The target is the tyrosine-protein phosphatase domain of zebrafish (Danio rerio) protein tyrosine phosphatase domain-containing protein 1.

Target sequence: YSSWITDHLLAMARPSTEIVEKFNIIEQFHVCGLKTVINLQRPGEHASCGSTLEPESGFTYRPELFMEAGIYFYNFGWKDYGVASLTTILDMVKVMSFAMQEGKIAVHCHAGLGRTGVLIACFLVFTSRMSADQAILFVRAKRPNSIQTRGQLLCVREFAQFLVPLRSVFSC

Starting minibinder sequence: SQVMLHKIFAKFVFDFVNAPVEEKEKAVIQYARDAAEYVRGRRFNEREAHVAQHMGKKAAKLTADYGFKYRAVFDVDRKRGRVRVYLQQ

A model of the two together, with the target as the first chain:
Amino acid sequence: YSSWITDHLLAMARPSTEIVEKFNIIEQFHVCGLKTVINLQRPGEHASCGSTLEPESGFTYRPELFMEAGIYFYNFGWKDYGVASLTTILDMVKVMSFAMQEGKIAVHCHAGLGRTGVLIACFLVFTSRMSADQAILFVRAKRPNSIQTRGQLLCVREFAQFLVPLRSVFSC
Amino acid sequence: SQVMLHKIFAKFVFDFVNAPVEEKEKAVIQYARDAAEYVRGRRFNEREAHVAQHMGKKAAKLTADYGFKYRAVFDVDRKRGRVRVYLQQ
Repeated sequence: YSSWITDHLLAMARPSTEIVEKFNIIEQFHVCGLKTVINLQRPGEHASCGSTLEPESGFTYRPELFMEAGIYFYNFGWKDYGVASLTTILDMVKVMSFAMQEGKIAVHCHAGLGRTGVLIACFLVFTSRMSADQAILFVRAKRPNSIQTRGQLLCVREFAQFLVPLRSVFSC
Repeated sequence: SQVMLHKIFAKFVFDFVNAPVEEKEKAVIQYARDAAEYVRGRRFNEREAHVAQHMGKKAAKLTADYGFKYRAVFDVDRKRGRVRVYLQQ
């Protein structure tokens, strides 16, 4: 299950090695110009979906499957430190900005709705000058049920406020 | 193979993003060391050299705003298929 949020950003549920191989996901990525996969799960994160974790990666797939095909892979194992989480999101969106210069990006967590929705909304705020609420509505319009909790929604708003002093260095 | 270049860079990005600010330079230093060890004495085809060059540029852009003492420098000779990585003050 996947949804294009923009022409260059794909939100998706976590894949498995079996699904990647069975459905030629890598070939589909090459055809559409997708050059980067971003995984927001923590290694060893348990899921109820039935796919087993690969022993070396702790995900339902081997990241090497993408790397062997020339697709960049980043894991941003989402850590919950209070104040530090906004600076971590800023680093994540900086990486997304670089990756966008290489080609299109796929972002996933477990279902591709909560954490994935938050990060993509923050990226739109960072790159597109959208307000937090505009970005939230945009992501939800493209992938229904994205940004699943009030805490996640507030995170996007807090990130937008966090950016204000960083952008407004200005001499008159 | 480009897989090791991808793995070394992915480890750097993971360590850098998740490190507290005071430890982020350690991730930069470790990246330069890991990359330098990997590239030493190796020849790289055009695709591999391209990947190395872009990873160096991305590392520089990611780390530029932090005021670190050291930065990782990737010196890529695409014609000869050579890569050098070092720390620069």

All structures here are computed rather than measured, so every effect on binding is a prediction.

## Lys58Leu

Problem: Lys58, in the binder's third helix, rests against target Phe98. What's the verdict on Lys58Leu?

Solution: Favourable: predicted binding improves, and this mutant becomes the working design. Leucine keeps target Phe98 and also reaches Val95, while among other shifts binder His50 gains a hydrogen bond to target Glu102. This hydrophobic patch probably suits an uncharged side chain better than lysine.

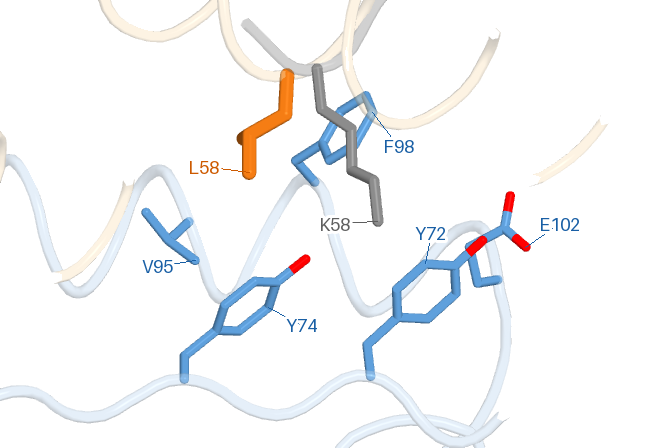
Lys58Leu, with the old side chain in gray, the new one in orange, and target Tyr72, Tyr74, Val95, Phe98 and Glu102 in blue. Each close-up shows one of several predicted models, with close polar atoms joined by dashes; the text goes by what most predictions agree on, which may be fewer bonds.

## Leu58Tyr

Problem: Binder Leu58 lies against target Val95 and Phe98. Is Leu58Tyr affinity-enhancing, affinity-reducing or affinity-neutral?

Solution: About affinity-neutral in the prediction, so leucine stays. Tyrosine still touches target Phe98 and hydrogen-bonds to its backbone and to Gln101 and Glu102, but it leaves Val95. The polar gains may simply offset the lost packing.

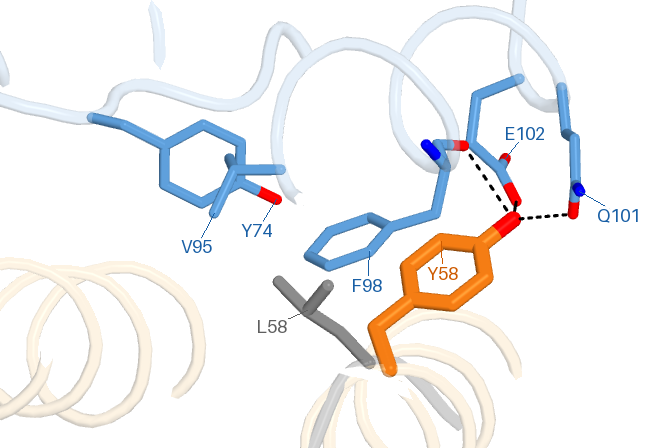
Leu58Tyr beside target Tyr74, Val95, Phe98, Gln101 and Glu102.

## Leu58Trp

Problem: What does Leu58Trp, replacing the same leucine on target Val95 and Phe98, do to affinity?

Solution: It reduces predicted affinity, and leucine stays. Tryptophan keeps those partners and adds target Tyr74, but other contacts shift, and binder His50 loses its hydrogen bond to target Glu102. The bulky ring may fit only at its neighbours' expense.

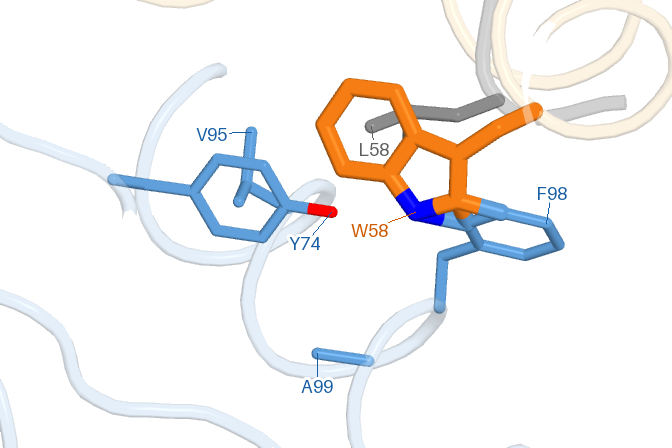
Leu58Trp beside target Tyr74, Val95, Phe98 and Ala99.

## Lys24Asn

Problem: Lys24, in the binder's second helix, forms a salt bridge with target Asp91. Could Lys24Asn cost the binder some of its grip?

Solution: Yes, the modelled grip loosens, so lysine is kept. Asparagine makes no lasting contact with the target. It is probably too short to reach the aspartate, and it has no charge to attract it.

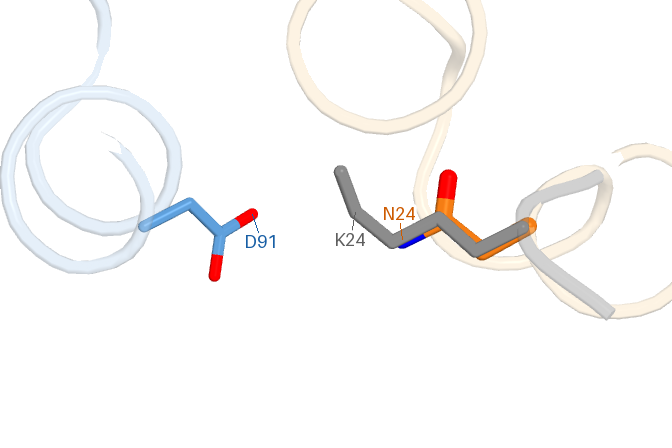
Lys24Asn with target Asp91.

## His50Arg

Problem: His50, in the binder's third helix, leans on target Glu102 and hydrogen-bonds to it. Any binding benefit from His50Arg?

Solution: No real benefit or harm is predicted, and histidine stays. Arginine only grazes target Tyr72 and forms no salt bridge with Glu102. The histidine's hydrogen bond may be worth little on its own, or new packing by binder Val13 and Phe14 may compensate.

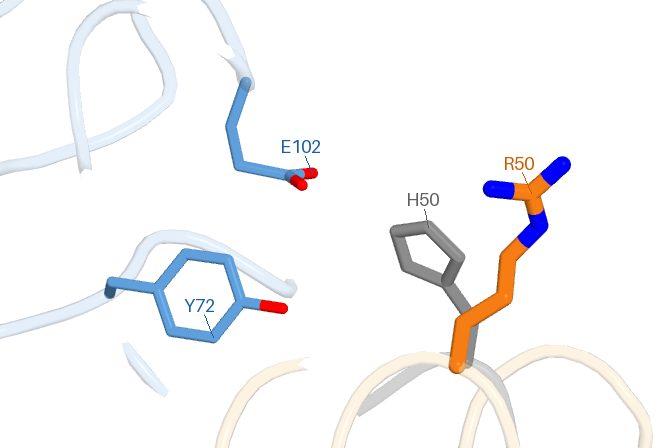
His50Arg with target Tyr72 and Glu102.

## Lys7Asn

Problem: Lys7, in the binder's first helix, lies along target Glu64 and Met67 and forms a salt bridge with the glutamate. Plainly put, does Lys7Asn help or harm binding?

Solution: Neither, really, by the prediction, so lysine remains. Asparagine keeps target Met67 but gives up Glu64. This salt bridge seems to matter less than the one to target Asp91.

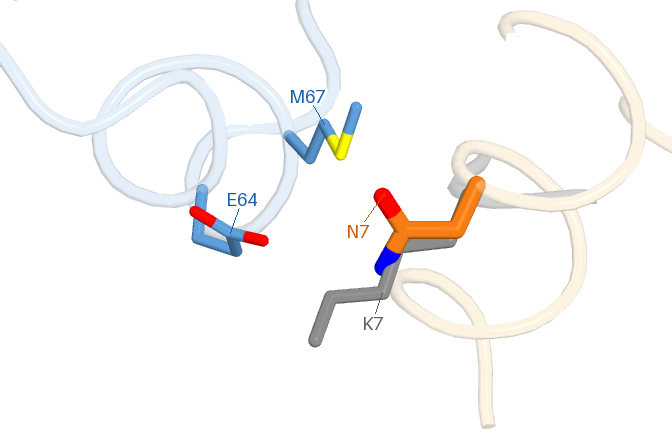
Lys7Asn with target Glu64 and Met67.

## Lys57Gly

Problem: In the working design, Lys57 of the third helix touches target Phe98. What's the verdict on Lys57Gly?

Solution: Favourable: computed binding improves, and Gly57 joins Leu58 in the working design. Glycine hardly reaches target Phe98 and no new contact appears, so the contacts do not explain the gain. Removing a positive charge beside a hydrophobic patch is one possible reason.

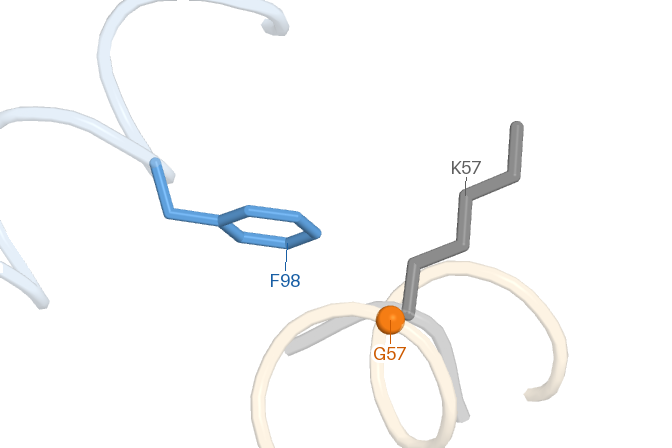
Lys57Gly with target Phe98.

## Gln2Met

Problem: Gln2, at the start of the binder's first helix, hydrogen-bonds to the backbone of target Glu68. Does Gln2Met count as affinity-enhancing, affinity-reducing or affinity-neutral?

Solution: Slightly affinity-reducing in the model, so glutamine stays. Methionine only brushes target Met67 and cannot donate glutamine's hydrogen bond. Bonds from binder Asn18 to the backbone of target Phe76 and from binder His54 to target Tyr74 also disappear, and these losses may share in the small cost.

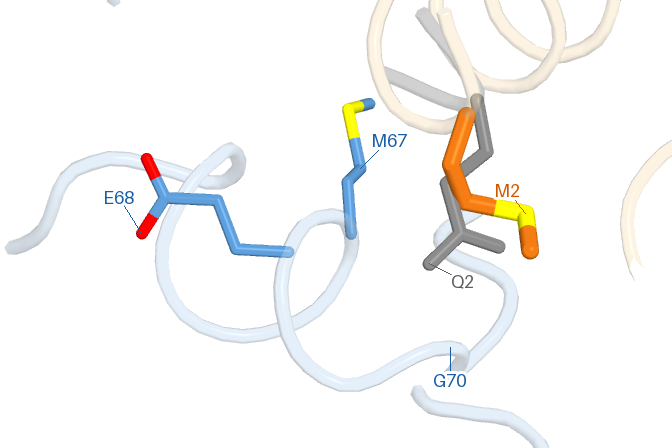
Gln2Met near target Met67, Glu68 and Gly70.

## His54Phe

Problem: His54, in the binder's third helix, sits among target Tyr72, Phe98 and Glu102, with hydrogen bonds to Tyr74 and Glu102. What does His54Phe do to affinity?

Solution: It leaves predicted affinity about where it was, and histidine is kept. Phenylalanine loses the hydrogen bonds but preserves the packing and extends it to target Ala99 and Gln101. Filling this site with a ring may matter more than the ring's polarity.

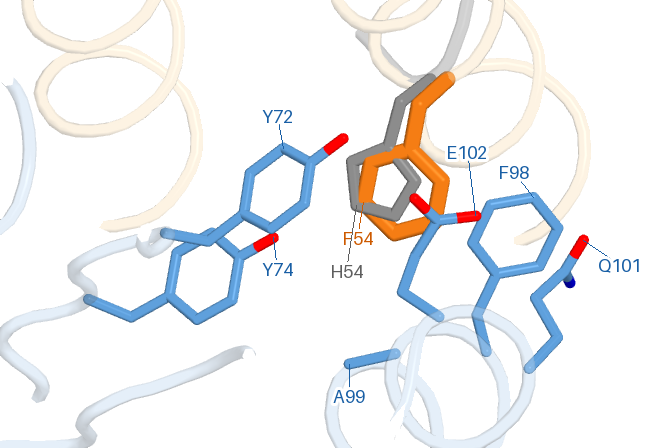
His54Phe among target Tyr72, Tyr74, Phe98, Ala99, Gln101 and Glu102.

## Leu58Val

Problem: Binder Leu58 spans target Val95 and Phe98. Could Leu58Val cost the binder some grip?

Solution: Yes, the predicted grip loosens, and leucine stays. Valine touches target Phe98 but no longer Val95. It is probably too short and, unlike tyrosine, offers no side-chain hydrogen bonds in exchange.

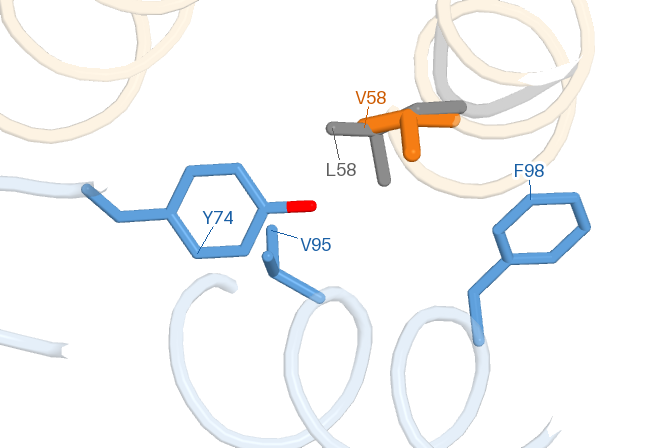
Leu58Val beside target Tyr74, Val95 and Phe98.

## Phe9Leu

Problem: Phe9, in the binder's first helix, nestles against target Tyr72 and Tyr74. Any binding benefit from Phe9Leu?

Solution: Yes, a predicted benefit, and Leu9 joins Gly57 and Leu58 in the working design. Leucine touches the same tyrosines, so the contacts alone give no explanation. A smaller hydrophobic side chain may settle more easily against their rings.

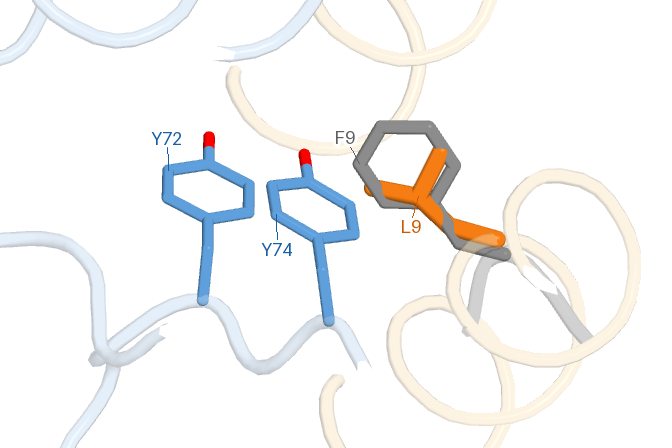
Phe9Leu with target Tyr72 and Tyr74.

## Lys7Arg

Problem: Binder Lys7 still touches target Met67 and pairs its charge with Glu64. Does Lys7Arg help or harm binding?

Solution: Neither, really, in the model, so lysine remains. Arginine reproduces both the packing and the salt bridge. Since asparagine also serves about equally well, the position appears tolerant.

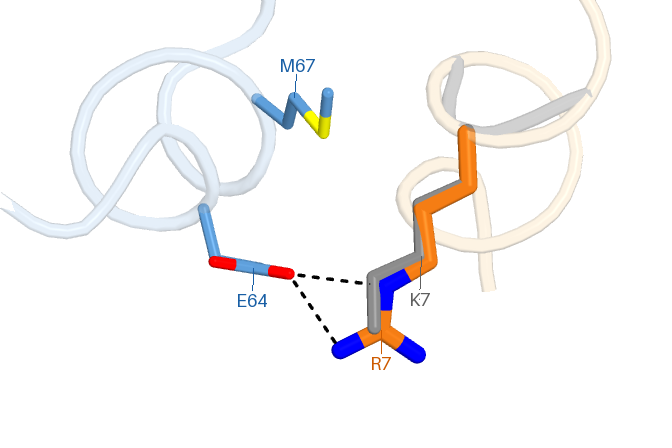
Lys7Arg with target Glu64 and Met67.

## Gly57Trp

Problem: Binder Gly57 makes only marginal contact with target Phe98. What's the verdict on Gly57Trp?

Solution: Neutral. Predicted binding is essentially unchanged, and glycine stays. Tryptophan does lie against target Phe98, to no clear advantage. With the smallest and largest residues performing alike, the earlier gain probably comes from losing lysine rather than from making room.

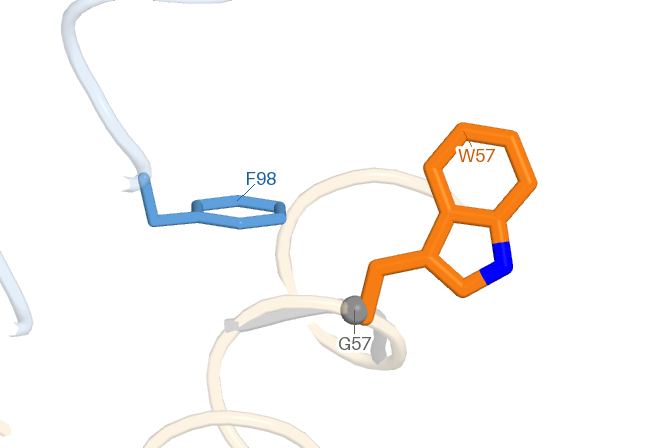
Gly57Trp with target Phe98.

## Phe16Ala

Problem: Phe16, in the binder's first helix, rests on target Asp91. Is Phe16Ala affinity-enhancing, affinity-reducing or affinity-neutral?

Solution: Affinity-reducing, as computed, so phenylalanine is kept. Alanine scarcely reaches target Asp91, although binder Tyr66 gains packing there. The large ring may shelter the polar contacts around that aspartate, or support the binder's own fold.

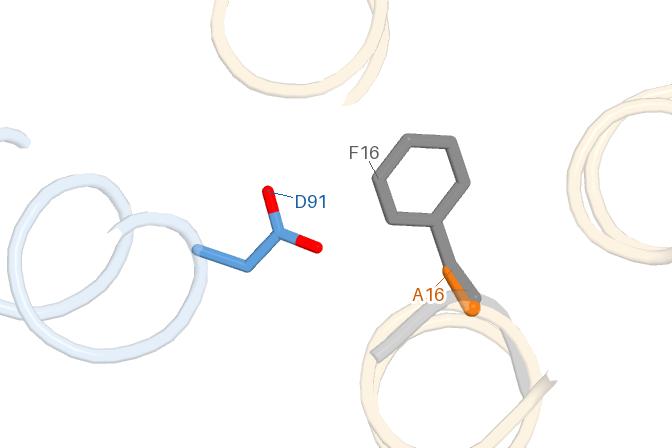
Phe16Ala with target Asp91.

## Val3Lys

Problem: Val3, in the binder's first helix, touches target Met67 and Glu68. What does Val3Lys do to affinity?

Solution: It leaves predicted affinity much the same, and valine stays. Lysine trades target Met67 for Glu64 and forms a salt bridge with Glu68. The new charge pair may just balance the lost hydrophobic contact.

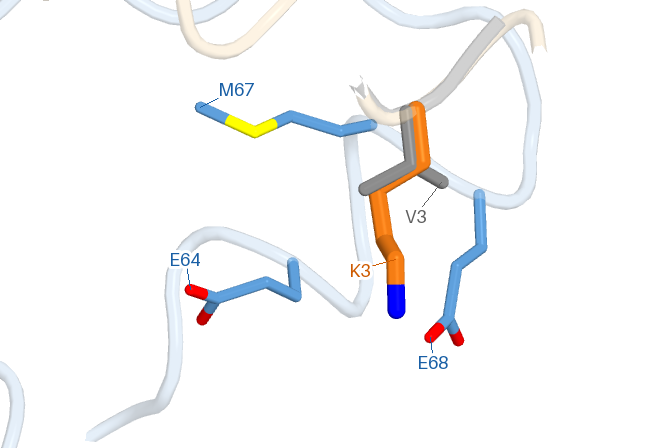
Val3Lys near target Glu64, Met67 and Glu68.

## His54Ala

Problem: Binder His54 contacts target Tyr72, Phe98 and Glu102 and hydrogen-bonds to Tyr74 and Glu102. Could His54Ala cost the binder some grip?

Solution: Yes, the predicted grip loosens greatly, so histidine stays. Alanine only skims target Tyr72, and the binder sits on the target in a different way. Given that phenylalanine is tolerated, the likely cause is the loss of a ring that holds the binder in position.

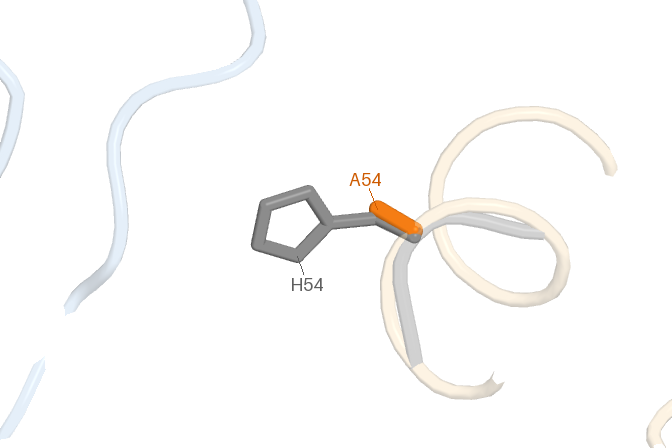
His54Ala, with the old binder laid onto the new pose and no target residue close enough to be drawn.

## Phe14His

Problem: Phe14, in the binder's first helix, lies against target Asn75. In plain terms, does Phe14His help or harm binding?

Solution: Neither, really, according to the prediction, and phenylalanine remains. Histidine hydrogen-bonds to the backbone of target Asn75, which may make up for the packing it gives away.

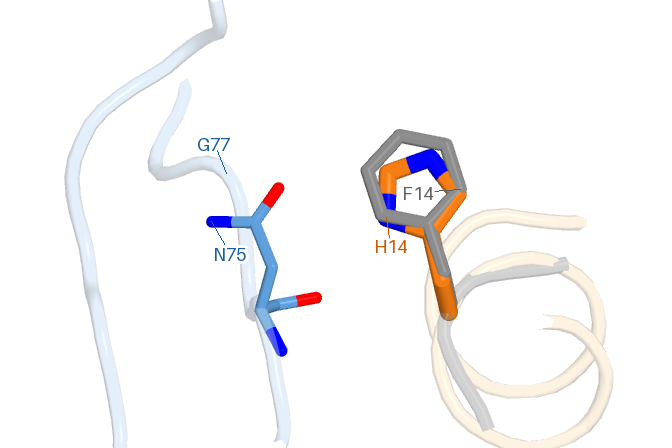
Phe14His near target Asn75 and Gly77.

## What this target wants from a binder

The best design overall carries the substitutions Phe9Leu, Lys57Gly and Lys58Leu. It is predicted to bind far better than the starting design, and its interface is modelled with confidence.

Final sequence: SQVMLHKILAKFVFDFVNAPVEEKEKAVIQYARDAAEYVRGRRFNEREAHVAQHMGGLAAKLTADYGFKYRAVFDVDRKRGRVRVYLQQ

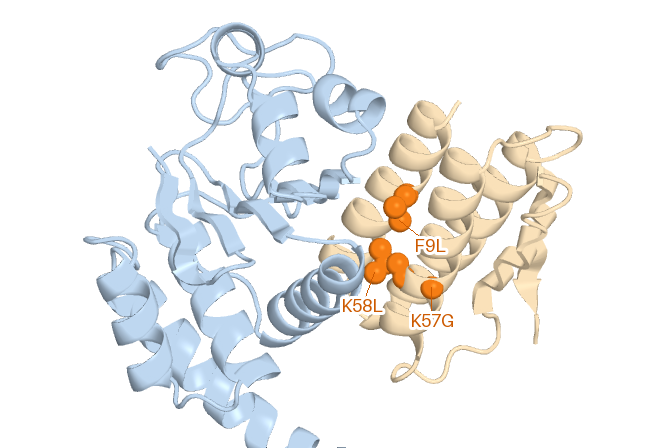
The whole final complex, with the target in pale blue, the binder in pale orange, and the substitutions Phe9Leu, Lys57Gly and Lys58Leu as orange spheres.

The predictions favour well-fitted packing across target Tyr72, Tyr74, Val95 and Phe98. On the binder, that means a ring at position 54, either histidine or phenylalanine, and leucine over phenylalanine at 9. Position 58 does best with leucine or tyrosine, while valine seems too small and tryptophan too large. Around target Asp91, the predictions favour the salt bridge from binder Lys24 and the bulk of binder Phe16.

Binder positions 3, 7, 14 and 50 tolerate the substitutions tried, position 57 accepts glycine or tryptophan, and glutamine has a slight edge over methionine at 2. The predictions argue against lysine at 57 or 58, asparagine at 24, alanine at 16 and, most strongly, alanine at 54.